Scientist: The starting design is a 65-residue minibinder against a DUF3019 domain-containing protein from Neisseria shayeganii.

Target: MNRQAVLSTVLLCCTTPLAHALDERDQGEYVVLNTEERPTAMQMRFFLSGAQWMMDGRQAPQAWRPVCRAEGPCRLIDADENDILAWKAVLPWHWQPLAFSCIKNQSMAFCRVTHSQDPNRRAYWMFALLNQPAQAIPLNRLR

Starting design: MTVIEFFQHLFAAALQVQDPSFSEEDKKKIKEDLRKMRKEVRKSNPKGISKETLEEMLKIFFGEQ

This is the structural model for those sequences.
């Protein structure tokens, strides 16, 4: 039996995961940046409950409040390639080749961006889906 | 008003209306303020935000129509 051929086939299937879905490492607290790229009081907390992404929000330093849960129209689902292509098109050219993975609802998207050369370095964007084209909102991770 | 600023107002309003002590009159006033702000977006963004889009966002964030 050719064990290297079997392992090579499995590795080839796994070598495409550089565009992996958001995972537990993307859980965290994020601050919305304004047009001058300074932190605002607007913060979001994204977390997993099982396989379901959830979001809390606050105006710092107020307490966190639920915003998106498993039930209701705010429910967050995985974005597909067509969604991502349309949203990243509004960003400067140097973002275009980077790997995006996103969750969305009808009003917003939350995206992780990774470098192909350093997948441990992560950047985050939100997209406001209020008109066409989407409006990109930079995020800073707080913790 | 920019689209990003409007989104921040929308998000802040969504947090306020989820407080159960927040009266229905307060929720109505906030929604009316958002509808007024929607009109101001065209001053910086010629396409603006449609009435239909804002009403969709209110359904999503406020949990009712």
């Amino acid at each position: 039996m050719n064990r290297q051929a079997v392992l090579s086939t499995v590795l080839l299937c796994c070598t495409t995961p550089l565009a992996h879905a958001l995972d537990e490492r993307d859980q965290g607290e994020y601050v919305v940046l304004n047009t001058e790229e300074r932190p605002t009081a607007m913060q979001m907390r994204f977390f997993l409950s099982g396989a379901q992404w959830m979001m809390d929000g606050r105006q710092a330093p107020q307490a966190w409040r639920p915003v998106c849960r498993a039930e209701g129209p705010c429910r967050l689902i995985d974005a597909d390639e067509n969604d991502i292509l349309a949203w990243k098109a509004v960003l400067p050219w140097h973002w275009q080749p980077l790997a995006f993975s996103c969750i969305k609802n009808q009003s917003m998207a939350f995206c992780r961006v990774t470098h192909s050369q350093d997948p441990n370095r992560r950047a985050y964007w939100m997209f406001a889906l209020l008109n066409q084209p989407a409006q990109a909102i930079p995020l800073n991770r707080l913790r | 008003m920019t689209v990003i600023e409007f989104f921040q107002h929308l998000f802040a309003a969504a947090l306020q209306v989820q407080d159960p002590s927040f009266s229905e009159e307060d929720k109505k006033k906030i929604k009316e303020d958002l509808r007024k702000m929607r009109k101001e977006v065209r001053k910086s963004n010629p396409k603006g935000i449609s009435k239909e889009t804002l009403e969709e966002m209110l359904k999503i964030f406020f949990g009712e129509q």

How does it sit?

Colleague: Every structure and binding effect here is a computed prediction, with no measurement behind it. The binder's first helix lies across the target's strands, with Phe7 and Phe11 on methionine-rich patches and Asp19, just beyond the helix, forming a salt bridge to target Arg65. A binder loop hydrogen-bonds to target Asn131 and Gln132, and the third helix rests against the loops carrying target Cys74, Ser107 and Leu130.

Scientist: What does the edit F11Y do?

Colleague: It is predicted to diminish binding sharply. Binder Phe11, on the first helix, lies against target Met42, Met44, Met55 and Gly57, whereas the tyrosine variant cannot be placed reliably. The added hydroxyl is probably costly to bury among these nonpolar groups.

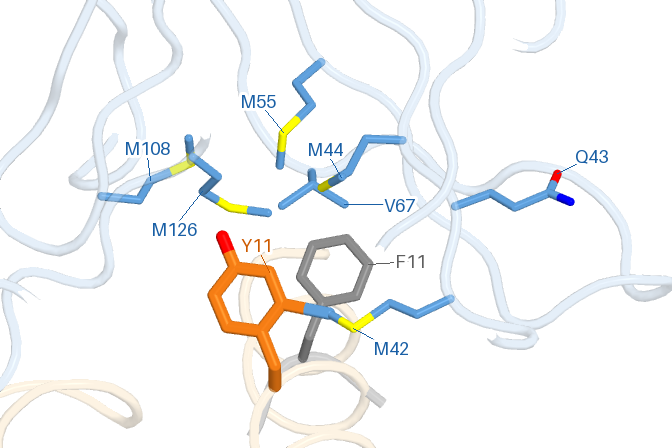
F11Y near target Met42, Met44 and Met55, with the old side chain gray, the new one orange and target residues blue. Here and below, any dashes link polar atoms that lie close in one sampled model; the text goes by what most predictions agree on, which may be fewer bonds.

Scientist: And the same edit one turn earlier, F7Y?

Colleague: That is expected to hurt badly. Binder Phe7 nestles among target Met108, Met126, Ala128, Leu130 and Ile137, and with tyrosine no dependable binding arrangement emerges. Those side chains offer a hydroxyl no good hydrogen-bond partner, a likely cause.

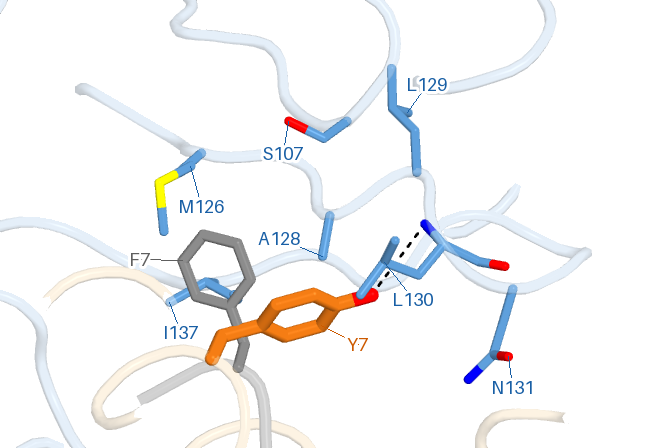
F7Y with target Met126, Ala128, Leu130 and Ile137.

Scientist: What about F11M?

Colleague: The modelled interface deteriorates. Binder Met11 keeps target Met42 but loses Met44, Met55 and Gly57, and binder Ile60 parts from target Ser107. Methionine is hydrophobic, but its thin chain apparently cannot cover what the broad ring does.

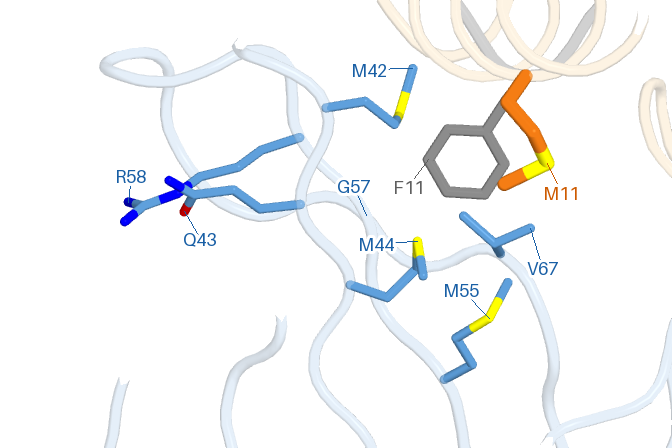
F11M with target Met42, Met44, Met55 and Gly57.

Scientist: How does K47N, in the binder's loop, fare?

Colleague: It is predicted to be helpful, and becomes the running best. Lysine and asparagine both hydrogen-bond to the backbone of target Gln132, while binder Phe11 loses touch with target Met55, so the contacts don't explain the gain. A shorter, neutral side chain may simply suit this loop.

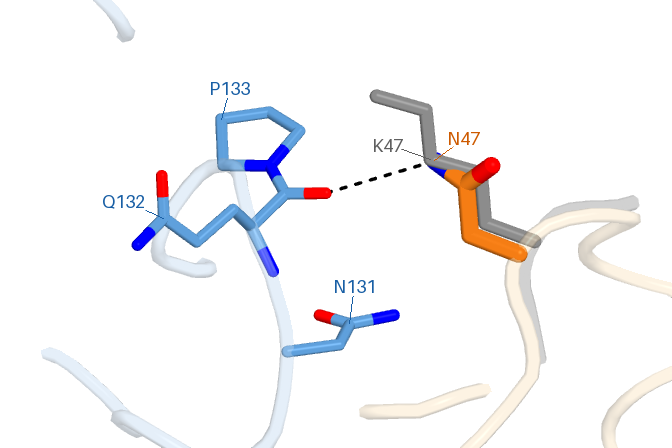
K47N beside target Asn131, Gln132 and Pro133.

Scientist: Building on that, what does L15V do?

Colleague: The modelled interface improves, so the running best now carries K47N and L15V. In the previous design, binder Leu15 on the first helix touches target Gly57 and Arg58. Valine keeps both and also reaches Arg65. Binder Phe11 regains target Met55, and binder Gln18 trades its hydrogen bond to the backbone of target Pro66 for a packing contact. The compact side chain may let the helix settle more snugly against the strands.

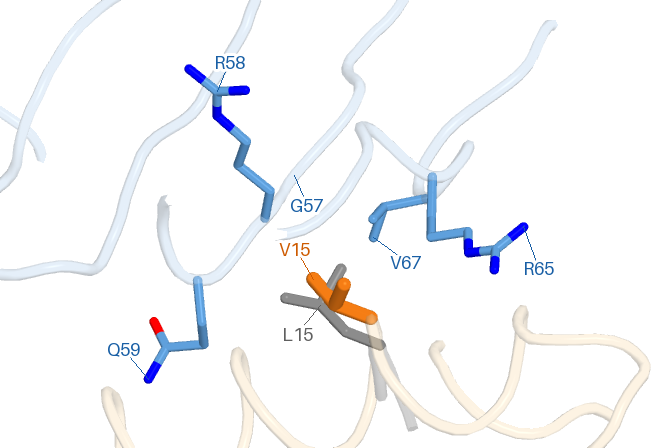
L15V with target Gly57, Arg58 and Arg65.

Scientist: What happens with Q8R?

Colleague: This edit is expected to hurt. In the running best, Gln8 on the first helix touches target Met42. Arginine does too, but the hydrogen bond from binder Asn47 to target Gln132 disappears. A positive charge may be unwelcome beside the methionine, though the local contacts show no clear cause.

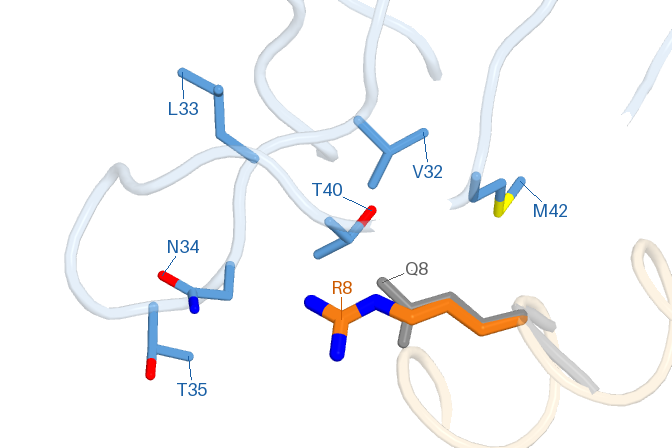
Q8R near target Val32, Thr40 and Met42.

Scientist: And Q8K?

Colleague: Predicted binding falls steeply. Lysine also keeps the Met42 contact, and the Asn47 hydrogen bond is again lost. Both results fit a preference for neutral glutamine over a long, positive side chain, but the contacts don't say why lysine fares worse than arginine.

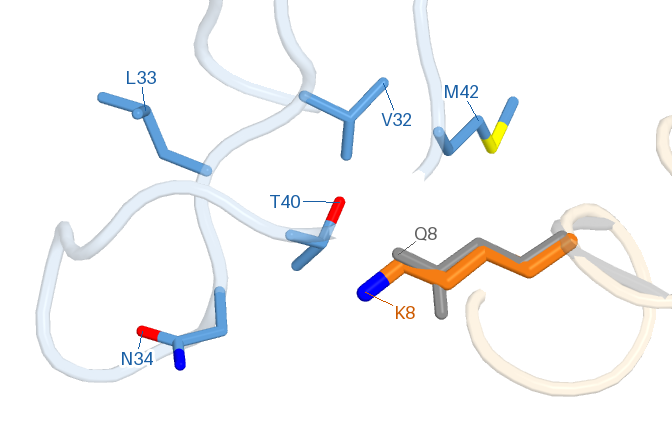
Q8K near target Val32, Asn34 and Met42.

Scientist: Back in the loop, what does the step to I49L bring?

Colleague: A large deterioration in the modelled interface. Either side chain touches target Leu130, and binder Ile60 regains target Ser107. However, the loop loses its hydrogen bonds, from binder Asn47 to target Gln132 and from the backbone of binder Gly48 to target Asn131. Isoleucine branches closer to the backbone, which may hold the loop in shape for those bonds.

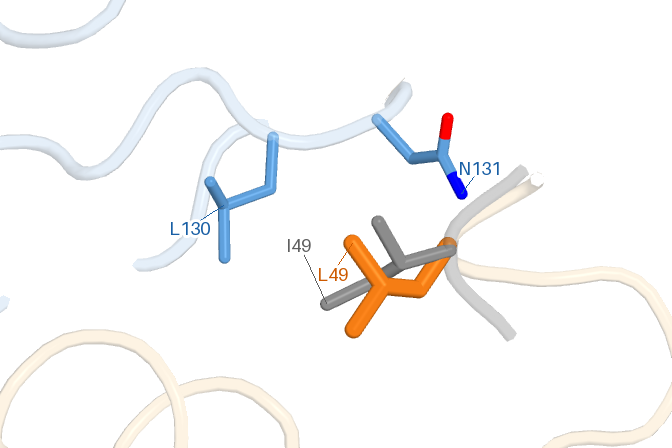
I49L beside target Leu130 and Asn131.

Scientist: How about F6L?

Colleague: It is predicted to be harmless but no better, so the running best keeps Phe6. Leucine at this first-helix position touches target Leu130 just as the ring does, suggesting that either hydrophobic shape serves. Binder Ile49 picks up target Asn131, and binder Ile60 picks up Ser107. The Asn47 hydrogen bond goes here too, so its loss alone probably doesn't explain the earlier setbacks.

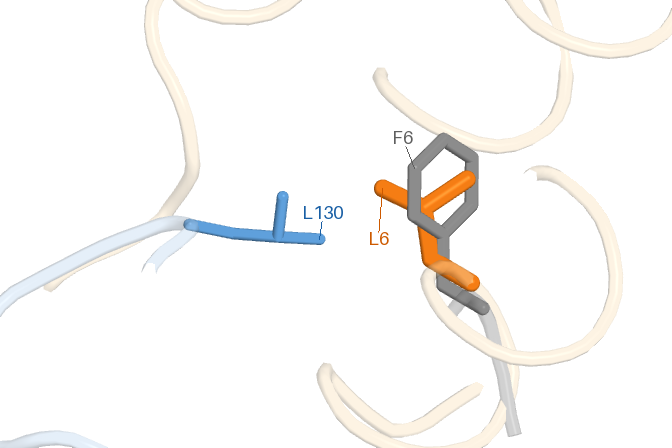
F6L beside target Leu130.

Scientist: What does Q18W do at the end of the first helix?

Colleague: It is predicted to be very harmful. Binder Gln18 lies along target Arg65 and Pro66, while the tryptophan variant has no trustworthy placement. A bulky, rigid ring system may fit poorly where a slender, polar side chain lies.

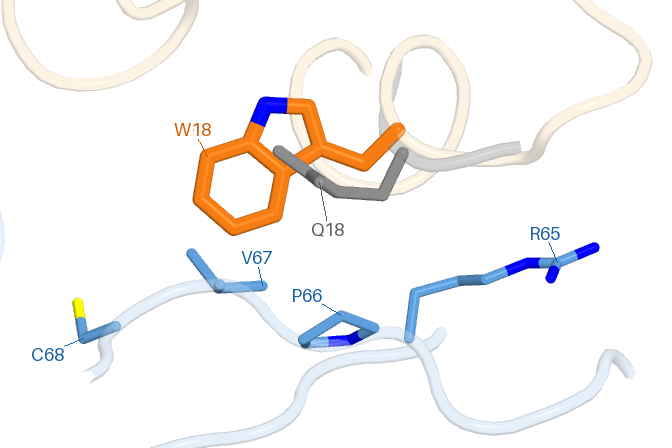
Q18W laid onto the earlier design's pose, near target Arg65, Pro66 and Val67.

Scientist: And M57F, on the third helix?

Colleague: The modelled interface deteriorates greatly. Binder Met57 spans target Ser107 and Leu130, but phenylalanine retains only Ser107. Binder Val3 and Phe6 also lose Leu130, and binder Ile4 loses target Gln135. The stiff ring seems to disturb the cluster around Leu130, which flexible methionine can fit into.

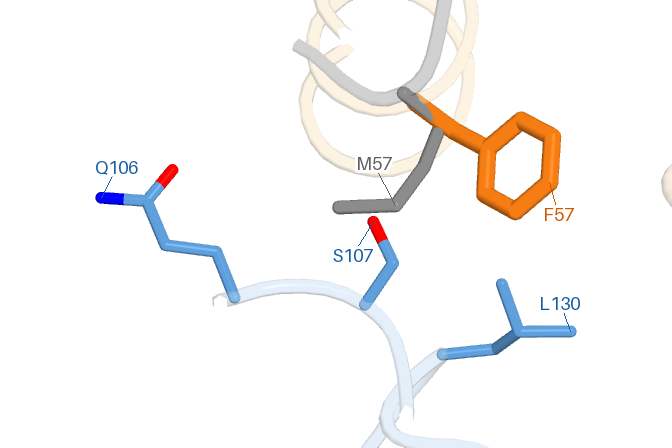
M57F with target Gln106, Ser107 and Leu130.

Scientist: What is the outlook for F11H?

Colleague: It should hurt considerably, by the predictions. Phe11's contacts with the target's methionines and Gly57 give way to an uncertain placement of the binder. Histidine is a ring, but smaller and polar. Taken with tyrosine and methionine, it suggests this site needs both breadth and a fully nonpolar surface.

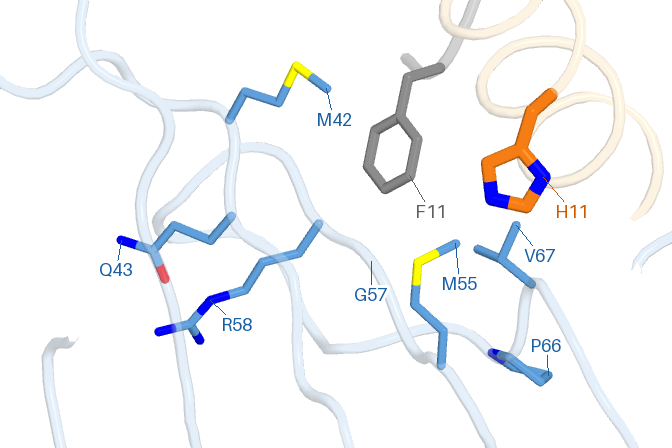
F11H laid onto the earlier design's pose, near target Met42, Met55 and Gly57.

Scientist: What about F7L?

Colleague: Binding is predicted to diminish greatly. Phe7 stretches across the pocket lined by target Met108, Met126, Ala128, Leu130 and Ile137, and with leucine the complex cannot be modelled convincingly. Leucine probably underfills a pocket for which tyrosine is too polar or too long.

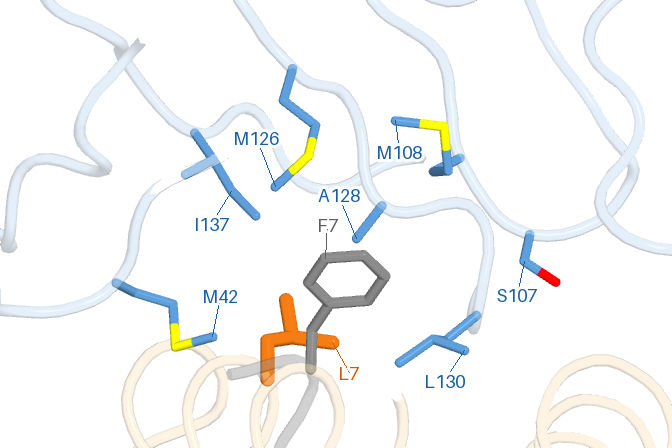
F7L with target Met108, Met126, Ala128, Leu130 and Ile137.

Scientist: How does Q18V turn out?

Colleague: The predicted harm is severe. Binder Gln18 reaches target Arg65 and Pro66, but the valine variant finds no credible position on the target. Since both a larger and a smaller hydrophobic residue fare badly, glutamine's polarity and flexible reach may be what matter.

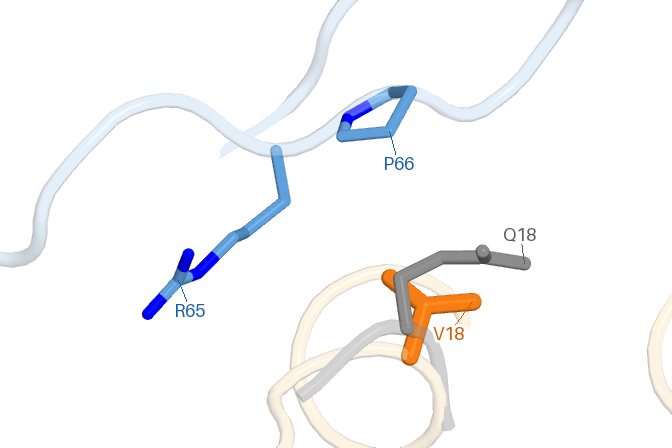
Q18V beside target Arg65 and Pro66.

Scientist: And I60S, on the third helix?

Colleague: That step is expected to hurt a great deal. Binder Ile60 covers target Pro73, Cys74 and Gln106. Serine keeps Pro73 and hydrogen-bonds to its backbone, but abandons the others, and the Asn47 hydrogen bond is lost. The new bond apparently cannot repay the missing nonpolar coverage.

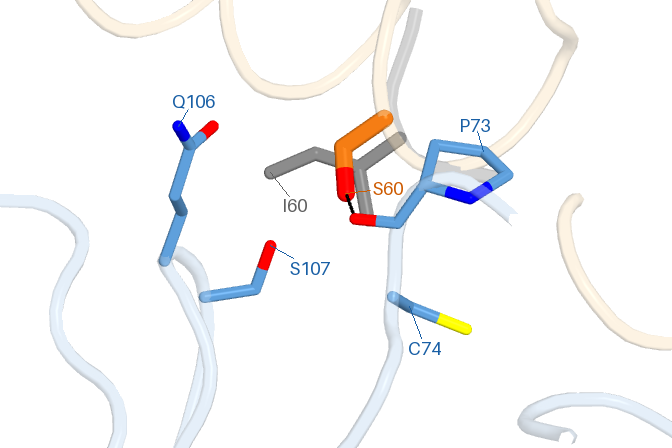
I60S with target Pro73, Cys74, Gln106 and Ser107.

Scientist: What does V15E do?

Colleague: It is predicted to diminish binding drastically. Binder Val15 sits against target Gly57, Arg58 and Arg65, whereas the glutamate variant's position is unresolved. Nearby arginines might seem to invite an acid, but leucine and valine probably work by covering backbone and nonpolar side-chain stems, where a charge would be partly buried.

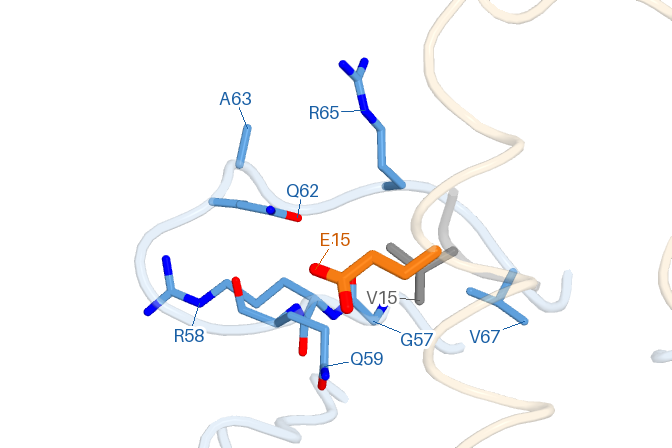
V15E laid onto the earlier design's pose, near target Gly57, Arg58 and Arg65.

Scientist: Which design is best overall?

Colleague: The one carrying K47N and L15V. It is predicted to bind far better than the start, and its interface is modelled with confidence.

Final design: MTVIEFFQHLFAAAVQVQDPSFSEEDKKKIKEDLRKMRKEVRKSNPNGISKETLEEMLKIFFGEQ

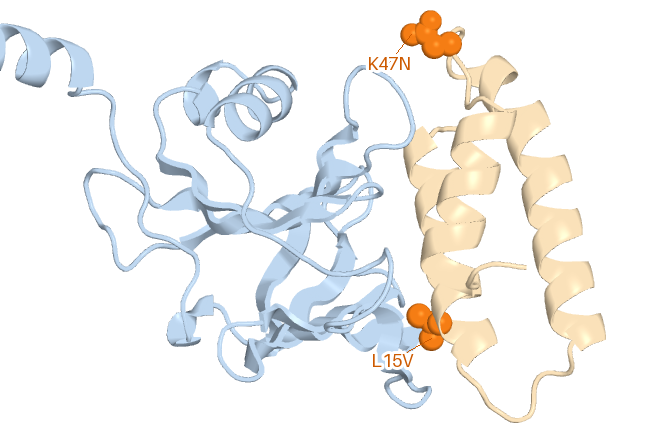
The final complex, with the target pale blue, the binder pale orange and the side chains that differ from the start as orange spheres.

Scientist: So what does this target want from a binder?

Colleague: The predictions favor phenylalanine at binder positions 7 and 11, one in the pocket around target Met108, Met126 and Ile137, the other over target Met42, Met44 and Met55. Further along that helix, they favor compact, nonpolar valine at 15 against target Gly57, and neutral glutamine at 8 and 18. Binder Asp19's salt bridge to target Arg65 persists, though no edit tests it.

Around target Leu130, they favor isoleucine at binder position 49 and flexible methionine at 57, while 6 accepts leucine or phenylalanine. Asparagine is preferred to lysine at 47, beside target Gln132, and isoleucine to serine at 60, over target Pro73 and Cys74.

They argue against polar or slimmer replacements for Phe7 and Phe11, positive charge at 8, an acid at 15, hydrophobic swaps at 18 and a rigid ring at 57. Even a change of branching at 49 is predicted to be costly, so shape appears to matter here as much as hydrophobicity.